# Side-chain replacements in an antibody Fv against a MarR family regulator

The target is a MarR family transcriptional regulator from Nocardiopsis, possibly one domain of the full protein.

Target sequence: MDDGLLARAVRANHELFLLTSDRMAATFADLEITSSTASLLLEIDPKQEPPTMKALAGRLYCNAPNLTFLIDQLVARGMVERVRATKDRRQRAAVLTEKGARTRATLMDVALATSPLRHLTTEERTAVSSILEGALTRAKASPAEDDPLTTVDSTR

Starting Fv: VH: EVKLVESGGGLVKPGGSLKLSCAASGFSLRGYHMSWVRQTADKRLEWVASILPGSVALYSGSVKGRFTISRDIARNILYLQMSSLRSEDTAMYYCARDDETPEGFDHWGQGTLVTVSS VL: DVVVTQTPLSLPVSLGDQASISCRSSEVSVDYYGDSLLEWYLQKPGQSPKLLIYKASNRFPGVPDRFSGSGSGTDFTLKISRVEAEDLGVYYCFDRHLDRSKFGGGTKLEIK

Computed backbone of the complex, before any changes:
């Protein structure tokens, strides 16, 4: 019998997000960023080609005006600069400054140090990673089937 | 110029307490990882504790529950409060800045000696 | 617990020799993106340690190019292509593992 296993997973996943956000709040303050600008910093990998504004908006699941607002905040903090995209110079891309790269590296270190998942065993971390990555893969492969406006799930 | 100056070392009996200080200048502690590293007489190095932005503290297993790392951002001072000291804690204690780009303990102080002896 | 083993403990050389120092960790340590969290330090007599190599293979600014780091996973090597007098001292590797971070036991590079 499935006694609300999906609902339990949804609640646990949401609480993990809230707990992680709570534990990182002081770090955001020390670094002079917000959770939203932190998420944007994490999506600009200095080892990769600078992402376009369109790519960043897609990765953050936000619209273009919201992304522009976040980029402007990071530019004002001296953490990001706008450049022309390498493959299409009509488009703008984002690159980290030295301060931005340091801030991003610190965010990654703090996220690992404070994660609720840090107490899991190596086996448990492997299983969690596999399950969550698989769920994301399936959800992205069938976006129309997972559109919340087209389906009402009656299992709760 | 980045500069780190430790102080507060001395002779203390087993079970005693001592508070080390590290005065930092040339940068703000707020944005950097800071660490204490100790060196015993046989020249072995041991990482002791780190504090990350947001005052997130990490401790080696050998000191967890006995030592507390902290910082005063306004004064730009790093601290190590040591309690329940043992003879095994006898060492030169270094304060180190842990930069993220490039990563590593890029600046060290001169050290302050702690001797735990009856 | 993480165990970090350096070999050799003592490495006598003549000036101009190549030197090679090994560091092994009992567990893999990588950052968020998979880069190895292994550093090399040199401590000269009477001085604090100084950073030479970070993330296994990157020279810290100002470190001469005769120093090179290599390795991944659990096995790492520091090489000095031509030893100079200023290179003498004790070398330590450092394996970052959050609250389980460990230095190796050290390798004394000294004149034969």
């Amino acid at each position: 019998m499935d006694d609300g296993l999906l609902a339990r997973a949804v609640r646990a996943n949401h609480e993990l997000f809230l707990l992680t956000s709570d534990r990182m709040a002081a770090t955001f303050a020390d670094l002079e960023i917000t959770s939203s600008t932190a998420s944007l910093l994490l999506e600009i990998d200095p080892k990769q080609e600078p992402p376009t504004m369109k790519a960043l908006a897609g990765r953050l699941y936000c619209n273009a005006p919201n992304l522009t607002f976040l980029i402007d905040q990071l530019v004002a903090r001296g953490m990001v600069e706008r450049v022309r995209a390498t493959k299409d110079r009509r488009q703008r891309a984002a690159v980290l400054t030295e301060k931005g790269a340091r801030t991003r590296a610190t965010l990654m270190d703090v996220a690992l140090a404070t994660s609720p998942l840090r107490h899991l065993t190596t086996e448990e971390r492997t299983a969690v990673s596999s399950i969550l990555e698989g769920a994301l893969t399936r959800a992205k492969a069938s976006p129309a089937e997972d559109d919340p406006l087209t389906t009402v799930d009656s299992t709760r | 110029e980045v500069k780190l100056v430790e102080s507060g070392g001395g002779l203390v009996k087993p079970g005693g307490s001592l508070k080390l200080s590290c005065a930092a200048s040339g940068f703000s502690l707020r944005g950097y990882h800071m660490s204490w590293v100790r060196q015993t007489a046989d020249k072995r190095l041991e990482w002791v504790a780190s504090i990350l932005p947001g005052s997130v503290a990490l401790y080696s297993g050998s000191v967890k529950g006995r030592f507390t790392i902290s910082r005063d951002i306004a004064r730009n001072i790093l601290y190590l409060q040591m309690s329940s000291l043992r003879s095994e804690d006898t060492a030169m204690y270094y304060c180190a800045r842990d930069d993220e780009t490039p990563e590593g303990f890029d600046h060290w102080g001169q050290g302050t000696l702690v001797t735990v002896s009856s | 617990d993480v165990v970090v083993t350096q070999t050799p403990l003592s490495l006598p050389v003549s000036l101009g020799d190549q030197a090679s120092i090994s560091c092994r960790s009992s567990e893999v340590s990588v950052d968020y993106y998979g880069d190895s969290l292994l550093e090399w330090y040199l401590q000269k007599p009477g001085q604090s340690p100084k950073l030479l190599i970070y993330k296994a293979s990157n020279r810290f600014p100002g470190v001469p190019d005769r120093f090179s780091g290599s390795g991944s996973g659990t096995d790492f090597t520091l090489k000095i292509s031509r030893v100079e007098a200023e290179d003498l001292g004790v070398y330590y590797c450092f394996d970052r593992h959050l609250d389980r971070s460990k230095f190796g036991g050290g390798t004394k590079l000294e004149i034969k």

The site is mostly helical, taking in target residues around D30 and from E98 to R118, plus E32 and K47 in loops. Binder residues are marked HC (heavy chain) or LC (light chain), and unmarked residues are the target's. Numbering is sequential along each chain.

Structures and binding outcomes alike are in silico predictions, not measurements. Each mutant is built from and compared with the parent, the best design so far.

## HC T101Y, LC Y33F

This pair is predicted to be beneficial and becomes the parent. In CDR-H3, threonine reaches only A101, whereas tyrosine also lies against E98 and R102, and its backbone hydrogen-bonds to R102. In CDR-L1, phenylalanine gives up hydrogen bonds to R104 and the L42 backbone but still rests on R104 and M108. The broader CDR-H3 contact plausibly drives the gain, though neither replacement is tested alone.

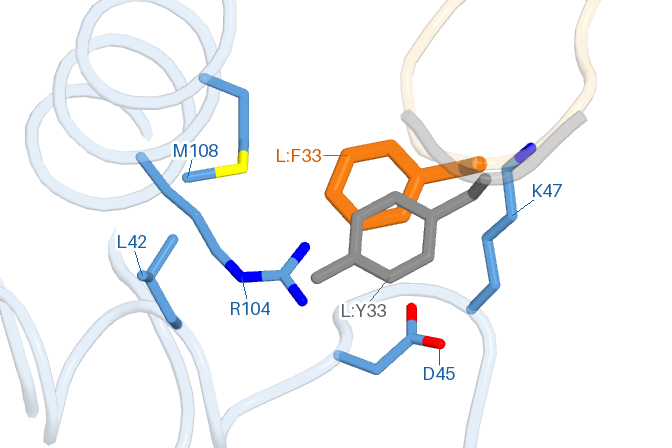
LC Y33F near R104 and M108, with the old side chain gray, the new one orange and target residues blue. Here and below, any dashes link polar atoms that lie close in one sampled model; the text counts only contacts that most of the models share.

## HC R30N, HC V56I, LC F33S

Together these are predicted to be deleterious. HC N30 trades a salt bridge with D30 for a hydrogen bond to its backbone, and the small LC S33 only grazes R104 and M108. HC I56 meets T114 as valine does, so the lost charge pair and ring are the likelier causes.

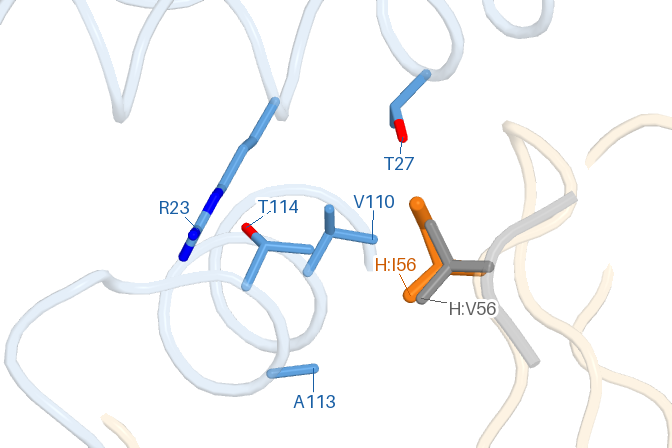
HC V56I near V110, A113 and T114.

## HC G54T, HC E100M, HC Y101E

The prediction is strongly deleterious, and no reliable binding geometry emerges. In the parent, the backbone of HC G54 in CDR-H2 hydrogen-bonds to D30, where a branched side chain may not fit. HC Y101E also puts an acid in place of the ring beside acidic E98. The effect of HC E100M cannot be separated from these.

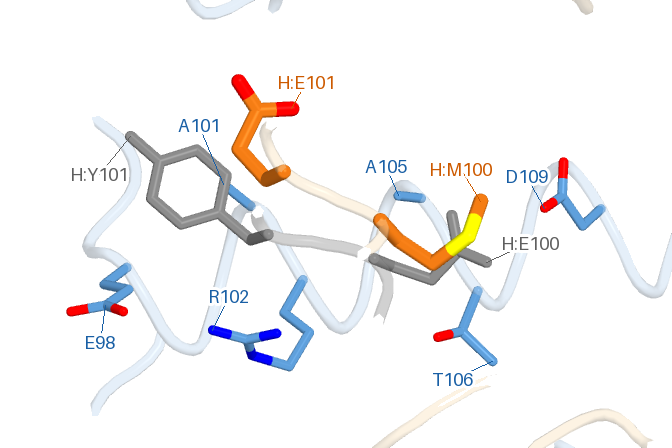
HC E100M and HC Y101E near E98, R102, A105 and D109.

## HC G31K, HC E100H

These replacements are predicted to be helpful and are carried forward. In CDR-H1, a glycine with almost no contact becomes a lysine that pairs with E32, despite nearby K99. HC H100 removes an acid from beside D109 and hydrogen-bonds to it instead, as HC H33 now does too. Both replacements suit the target's acidic groups, and either could account for the gain.

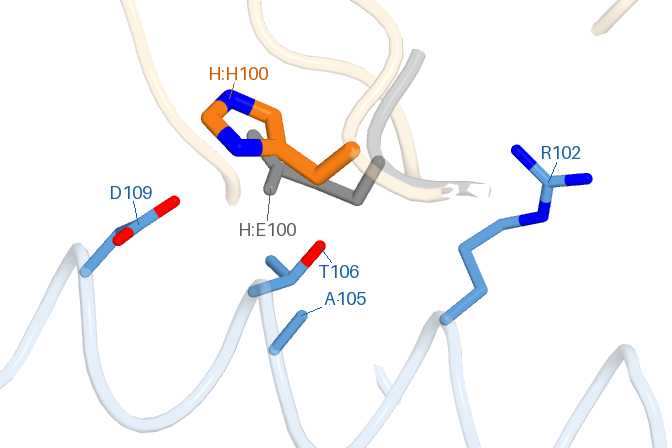
HC E100H near A105, T106 and D109.

## HC R30K, LC D35S, LC L98S

This mutant is predicted to be very harmful. HC K30 keeps its charge but loses the salt bridge to D30, and LC S35 cannot replace aspartate's bridge to K47. In CDR-L3, serine abandons leucine's packing against L112, A113 and R118. Three separate anchors weaken at once, which may explain the size of the drop.

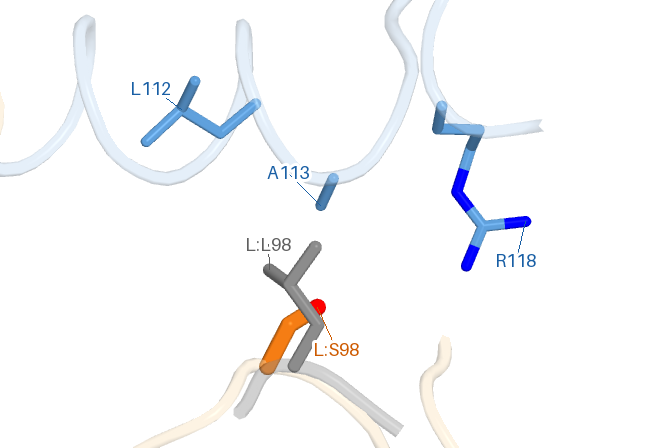
LC L98S near L112, A113 and R118.

## HC Y32D, HC G54L

A strongly deleterious effect is predicted, and the model cannot place the Fv with confidence. Aspartate removes the ring that HC Y32 lays against R102, while leucine adds bulk where the HC G54 backbone approaches D30. Either could unsettle the interface.

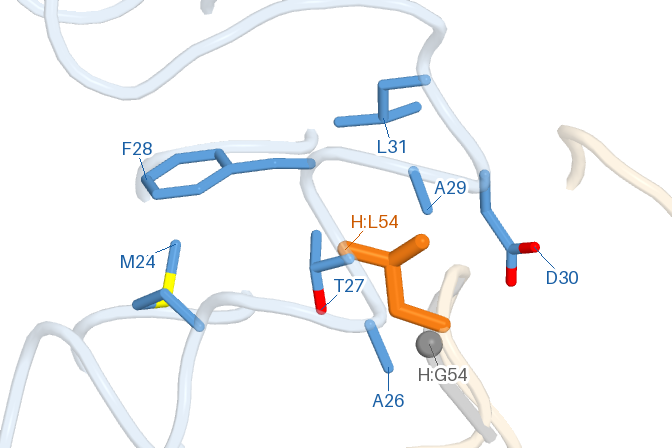
HC G54L, overlaid on the parent's pose, near T27, D30 and L31.

## LC Y32K, LC D35R, LC D99E

The combination is predicted to be harmful. LC K32 loses most of tyrosine's hydrophobic contact with M108 and L112. LC R35 sets a positive charge beside K47, turning attraction into probable repulsion. Even the conservative LC D99E loses its salt bridge to R118, suggesting that reach matters as well as charge.

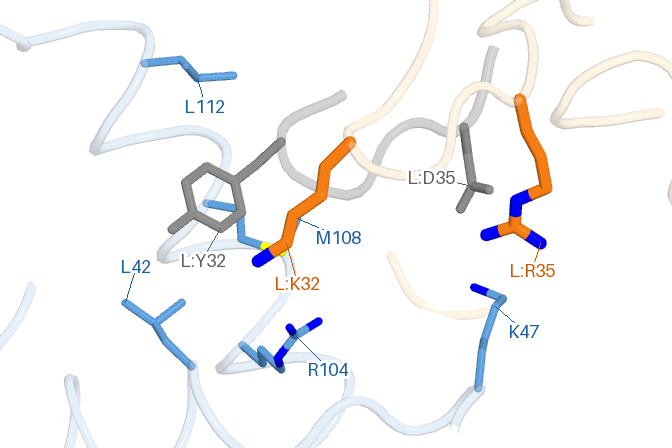
LC Y32K and LC D35R near K47, M108 and L112.

## HC G54L, LC D35T

This pair is predicted to be strongly deleterious and yields no dependable complex. Threonine lacks the charge that LC D35 offers K47. However, the earlier serine and arginine mutants there still dock, so suspicion falls mainly on crowding by HC L54 near D30.

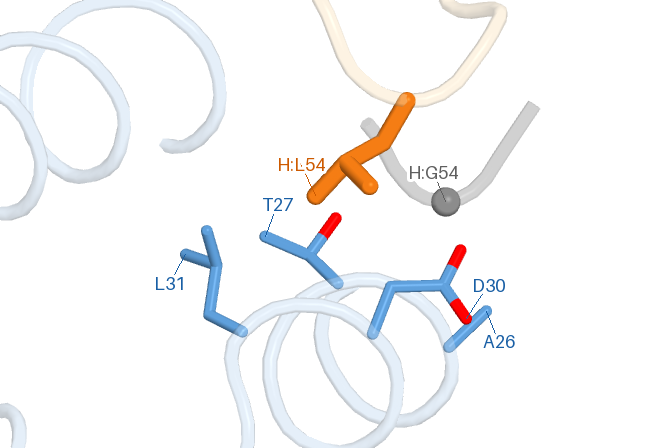
HC G54L near A26, T27 and D30.

## HC R30Y, LC F33E

The predicted effect is deleterious. HC Y30 scarcely reaches D30, and the neighbouring bridge from HC K31 to E32 also disappears. LC E33 gains a salt bridge to R104 and still meets M108, but sits close to acidic D45. The new charge pair apparently does not repay these costs.

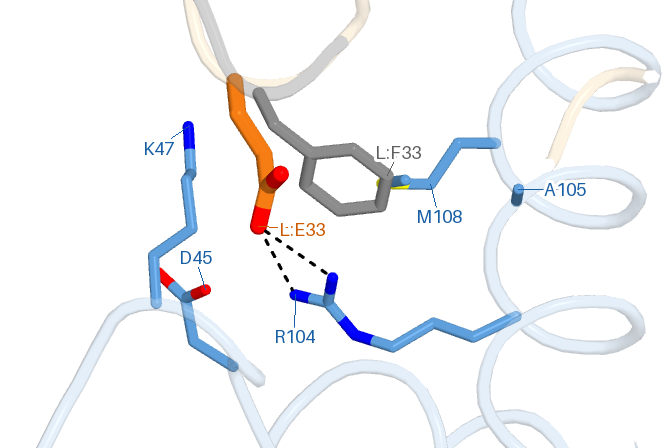
LC F33E near D45, R104 and M108.

## HC H33D, HC F105Y, LC D99W

These three are predicted to be beneficial, giving a new parent. LC W99 exchanges a salt bridge with R118 for packing against it, as a broad ring can with arginine. HC D33 loses histidine's hydrogen bond and brings like charge near D109, while HC position 105 makes no lasting contact before or after. HC H100 gains packing on R102 and T106, and HC L52 on D109, but LC L98 leaves A113 and R118. These mixed changes do not clearly explain the gain.

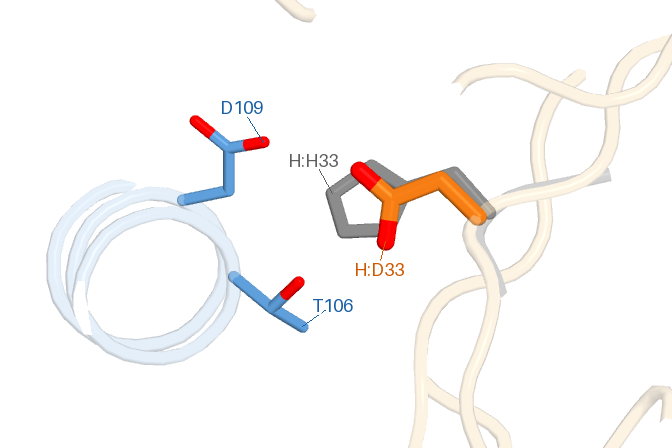
HC H33D near T106 and D109.

## HC R30Y, HC Y32Q

This mutant is predicted to be severely harmful, with no trustworthy placement on the target. It removes both the arginine that pairs with D30 and the ring that covers R102. An earlier mutant with HC R30Y still docks, so the double loss in CDR-H1 may be what matters.

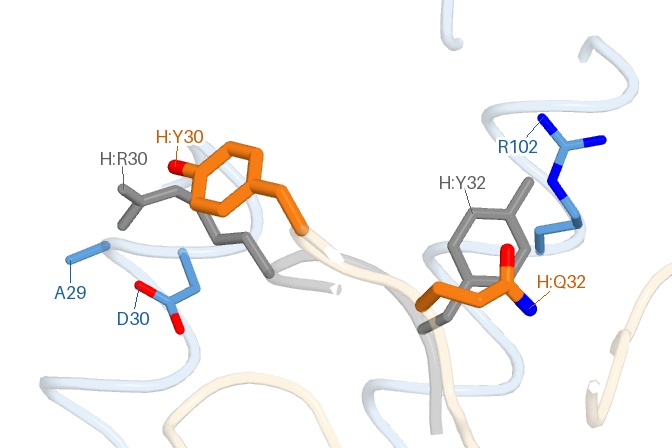
HC R30Y and HC Y32Q near D30 and R102.

## HC G54Q, HC D99W, LC L98K

The outcome is predicted to be strongly deleterious, and the binding geometry is unresolved. Glutamine adds a side chain at the close approach to D30, tryptophan removes the acid that pairs with R102, and lysine puts charge where leucine packs against D109 and L112. Any of them could contribute.

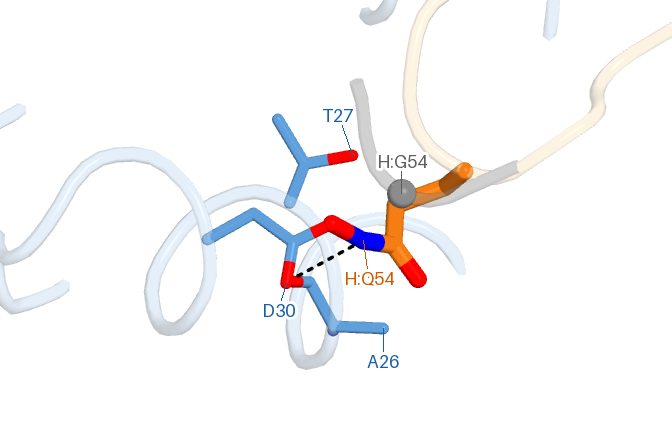
HC G54Q near A26, T27 and D30.

## HC R30H, HC G54T

Together these are predicted to be very harmful, and the Fv finds no convincing position. Both alter residues that hold D30. Histidine is shorter than arginine and mostly uncharged, while threonine may distort the backbone that glycine presents.

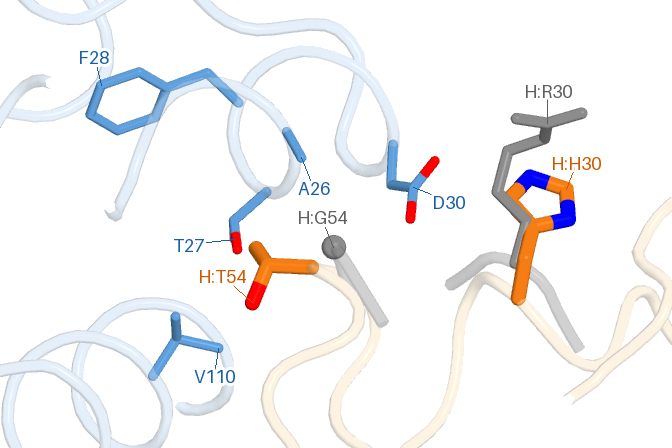
HC G54T and HC R30H, overlaid on the parent's pose, near T27 and D30.

## HC K31H, HC Y32D

This pair is predicted to be deleterious. HC H31 hydrogen-bonds to the D30 backbone but gives up the bridge to E32. HC D32, though opposite in charge to R102, makes no stable contact, and the bridge from HC D99 to R102 is lost too. The tyrosine ring may help hold that arginine in place.

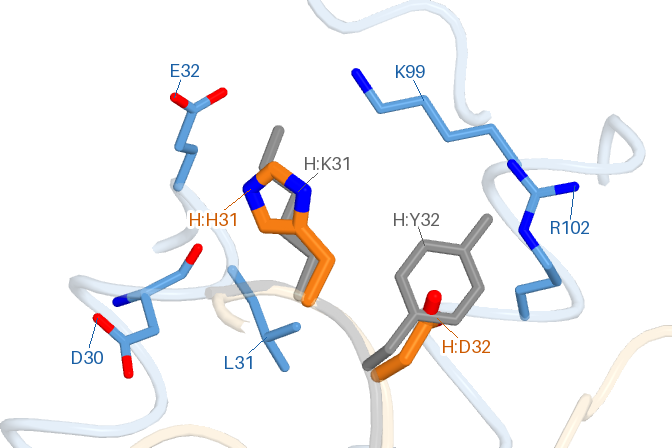
HC K31H and HC Y32D near D30, E32 and R102.

## HC P53T, HC V56A, LC Y32Q

A strongly deleterious result is predicted, without a credible docked structure. In the parent, HC P53 nestles against L31 and T106 with its backbone bonded to T27, HC V56 meets T114, and LC Y32 covers M108. All three replacements reduce nonpolar surface, and losing proline may also loosen CDR-H2.

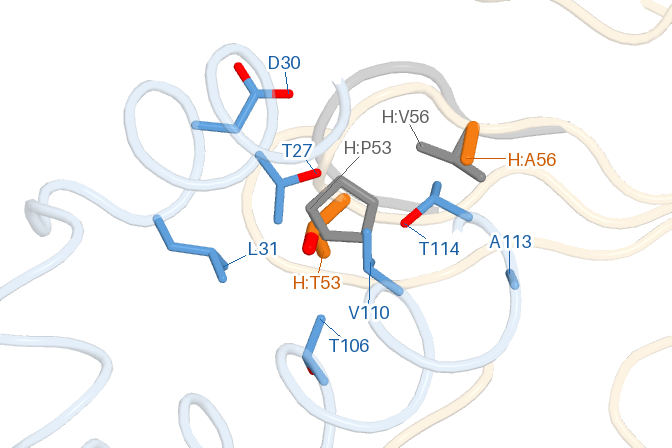
HC P53T and HC V56A, overlaid on the parent's pose, near L31, T106 and T114.

## HC L52M, LC F33M

These replacements are predicted to be harmful. HC M52 keeps leucine's contacts with D109 and V110, but LC M33 moves from R104 and M108 toward D45 and K47, and LC L98 loses touch with D109. The missing ring is the likelier cause, suggesting that hydrophobicity alone is insufficient there.

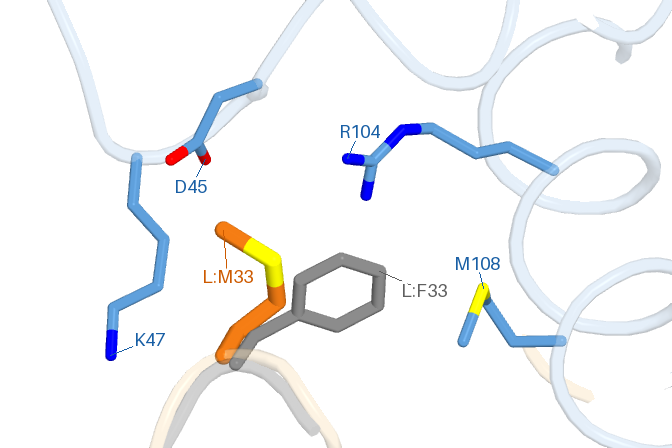
LC F33M near D45, K47, R104 and M108.

## The final design and what the target favors

The best design carries HC G31K, HC H33D, HC E100H, HC Y101 in place of threonine, HC F105Y, LC Y33F and LC D99W. Its predicted binding is much better than the starting Fv's, with moderate confidence in the interface.

Final Fv: VH: EVKLVESGGGLVKPGGSLKLSCAASGFSLRKYDMSWVRQTADKRLEWVASILPGSVALYSGSVKGRFTISRDIARNILYLQMSSLRSEDTAMYYCARDDHYPEGYDHWGQGTLVTVSS VL: DVVVTQTPLSLPVSLGDQASISCRSSEVSVDYFGDSLLEWYLQKPGQSPKLLIYKASNRFPGVPDRFSGSGSGTDFTLKISRVEAEDLGVYYCFDRHLWRSKFGGGTKLEIK

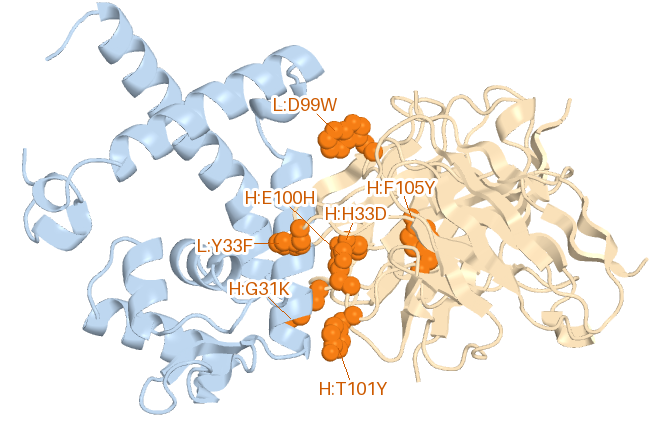
The final complex, with the target pale blue, the binder pale orange and side chains that differ from the start as orange spheres.

Because replacements come in groups, preferences at single positions are inferences. The predictions favor complementary charges: HC R30 and framework HC R71 for D30, HC K31 for E32, HC D99 for R102, and LC D35 for K47. HC H100 offers D109 a hydrogen bond, although the final design tolerates acidic HC D33 nearby.

They also favor aromatic rings against long target side chains: HC Y32 and HC Y101 around R102 and E98, LC Y32 and LC F33 on M108 and R104, and LC W99 on R118. Nonpolar HC L52, HC P53, HC V56 and LC L98 complete the packing against the helices.

The predictions argue against replacing HC R30, swapping these rings for polar or flexible side chains, or placing positive charge beside K47. Above all, they favor keeping HC G54, since every mutant with a side chain there loses a reliable modelled fit.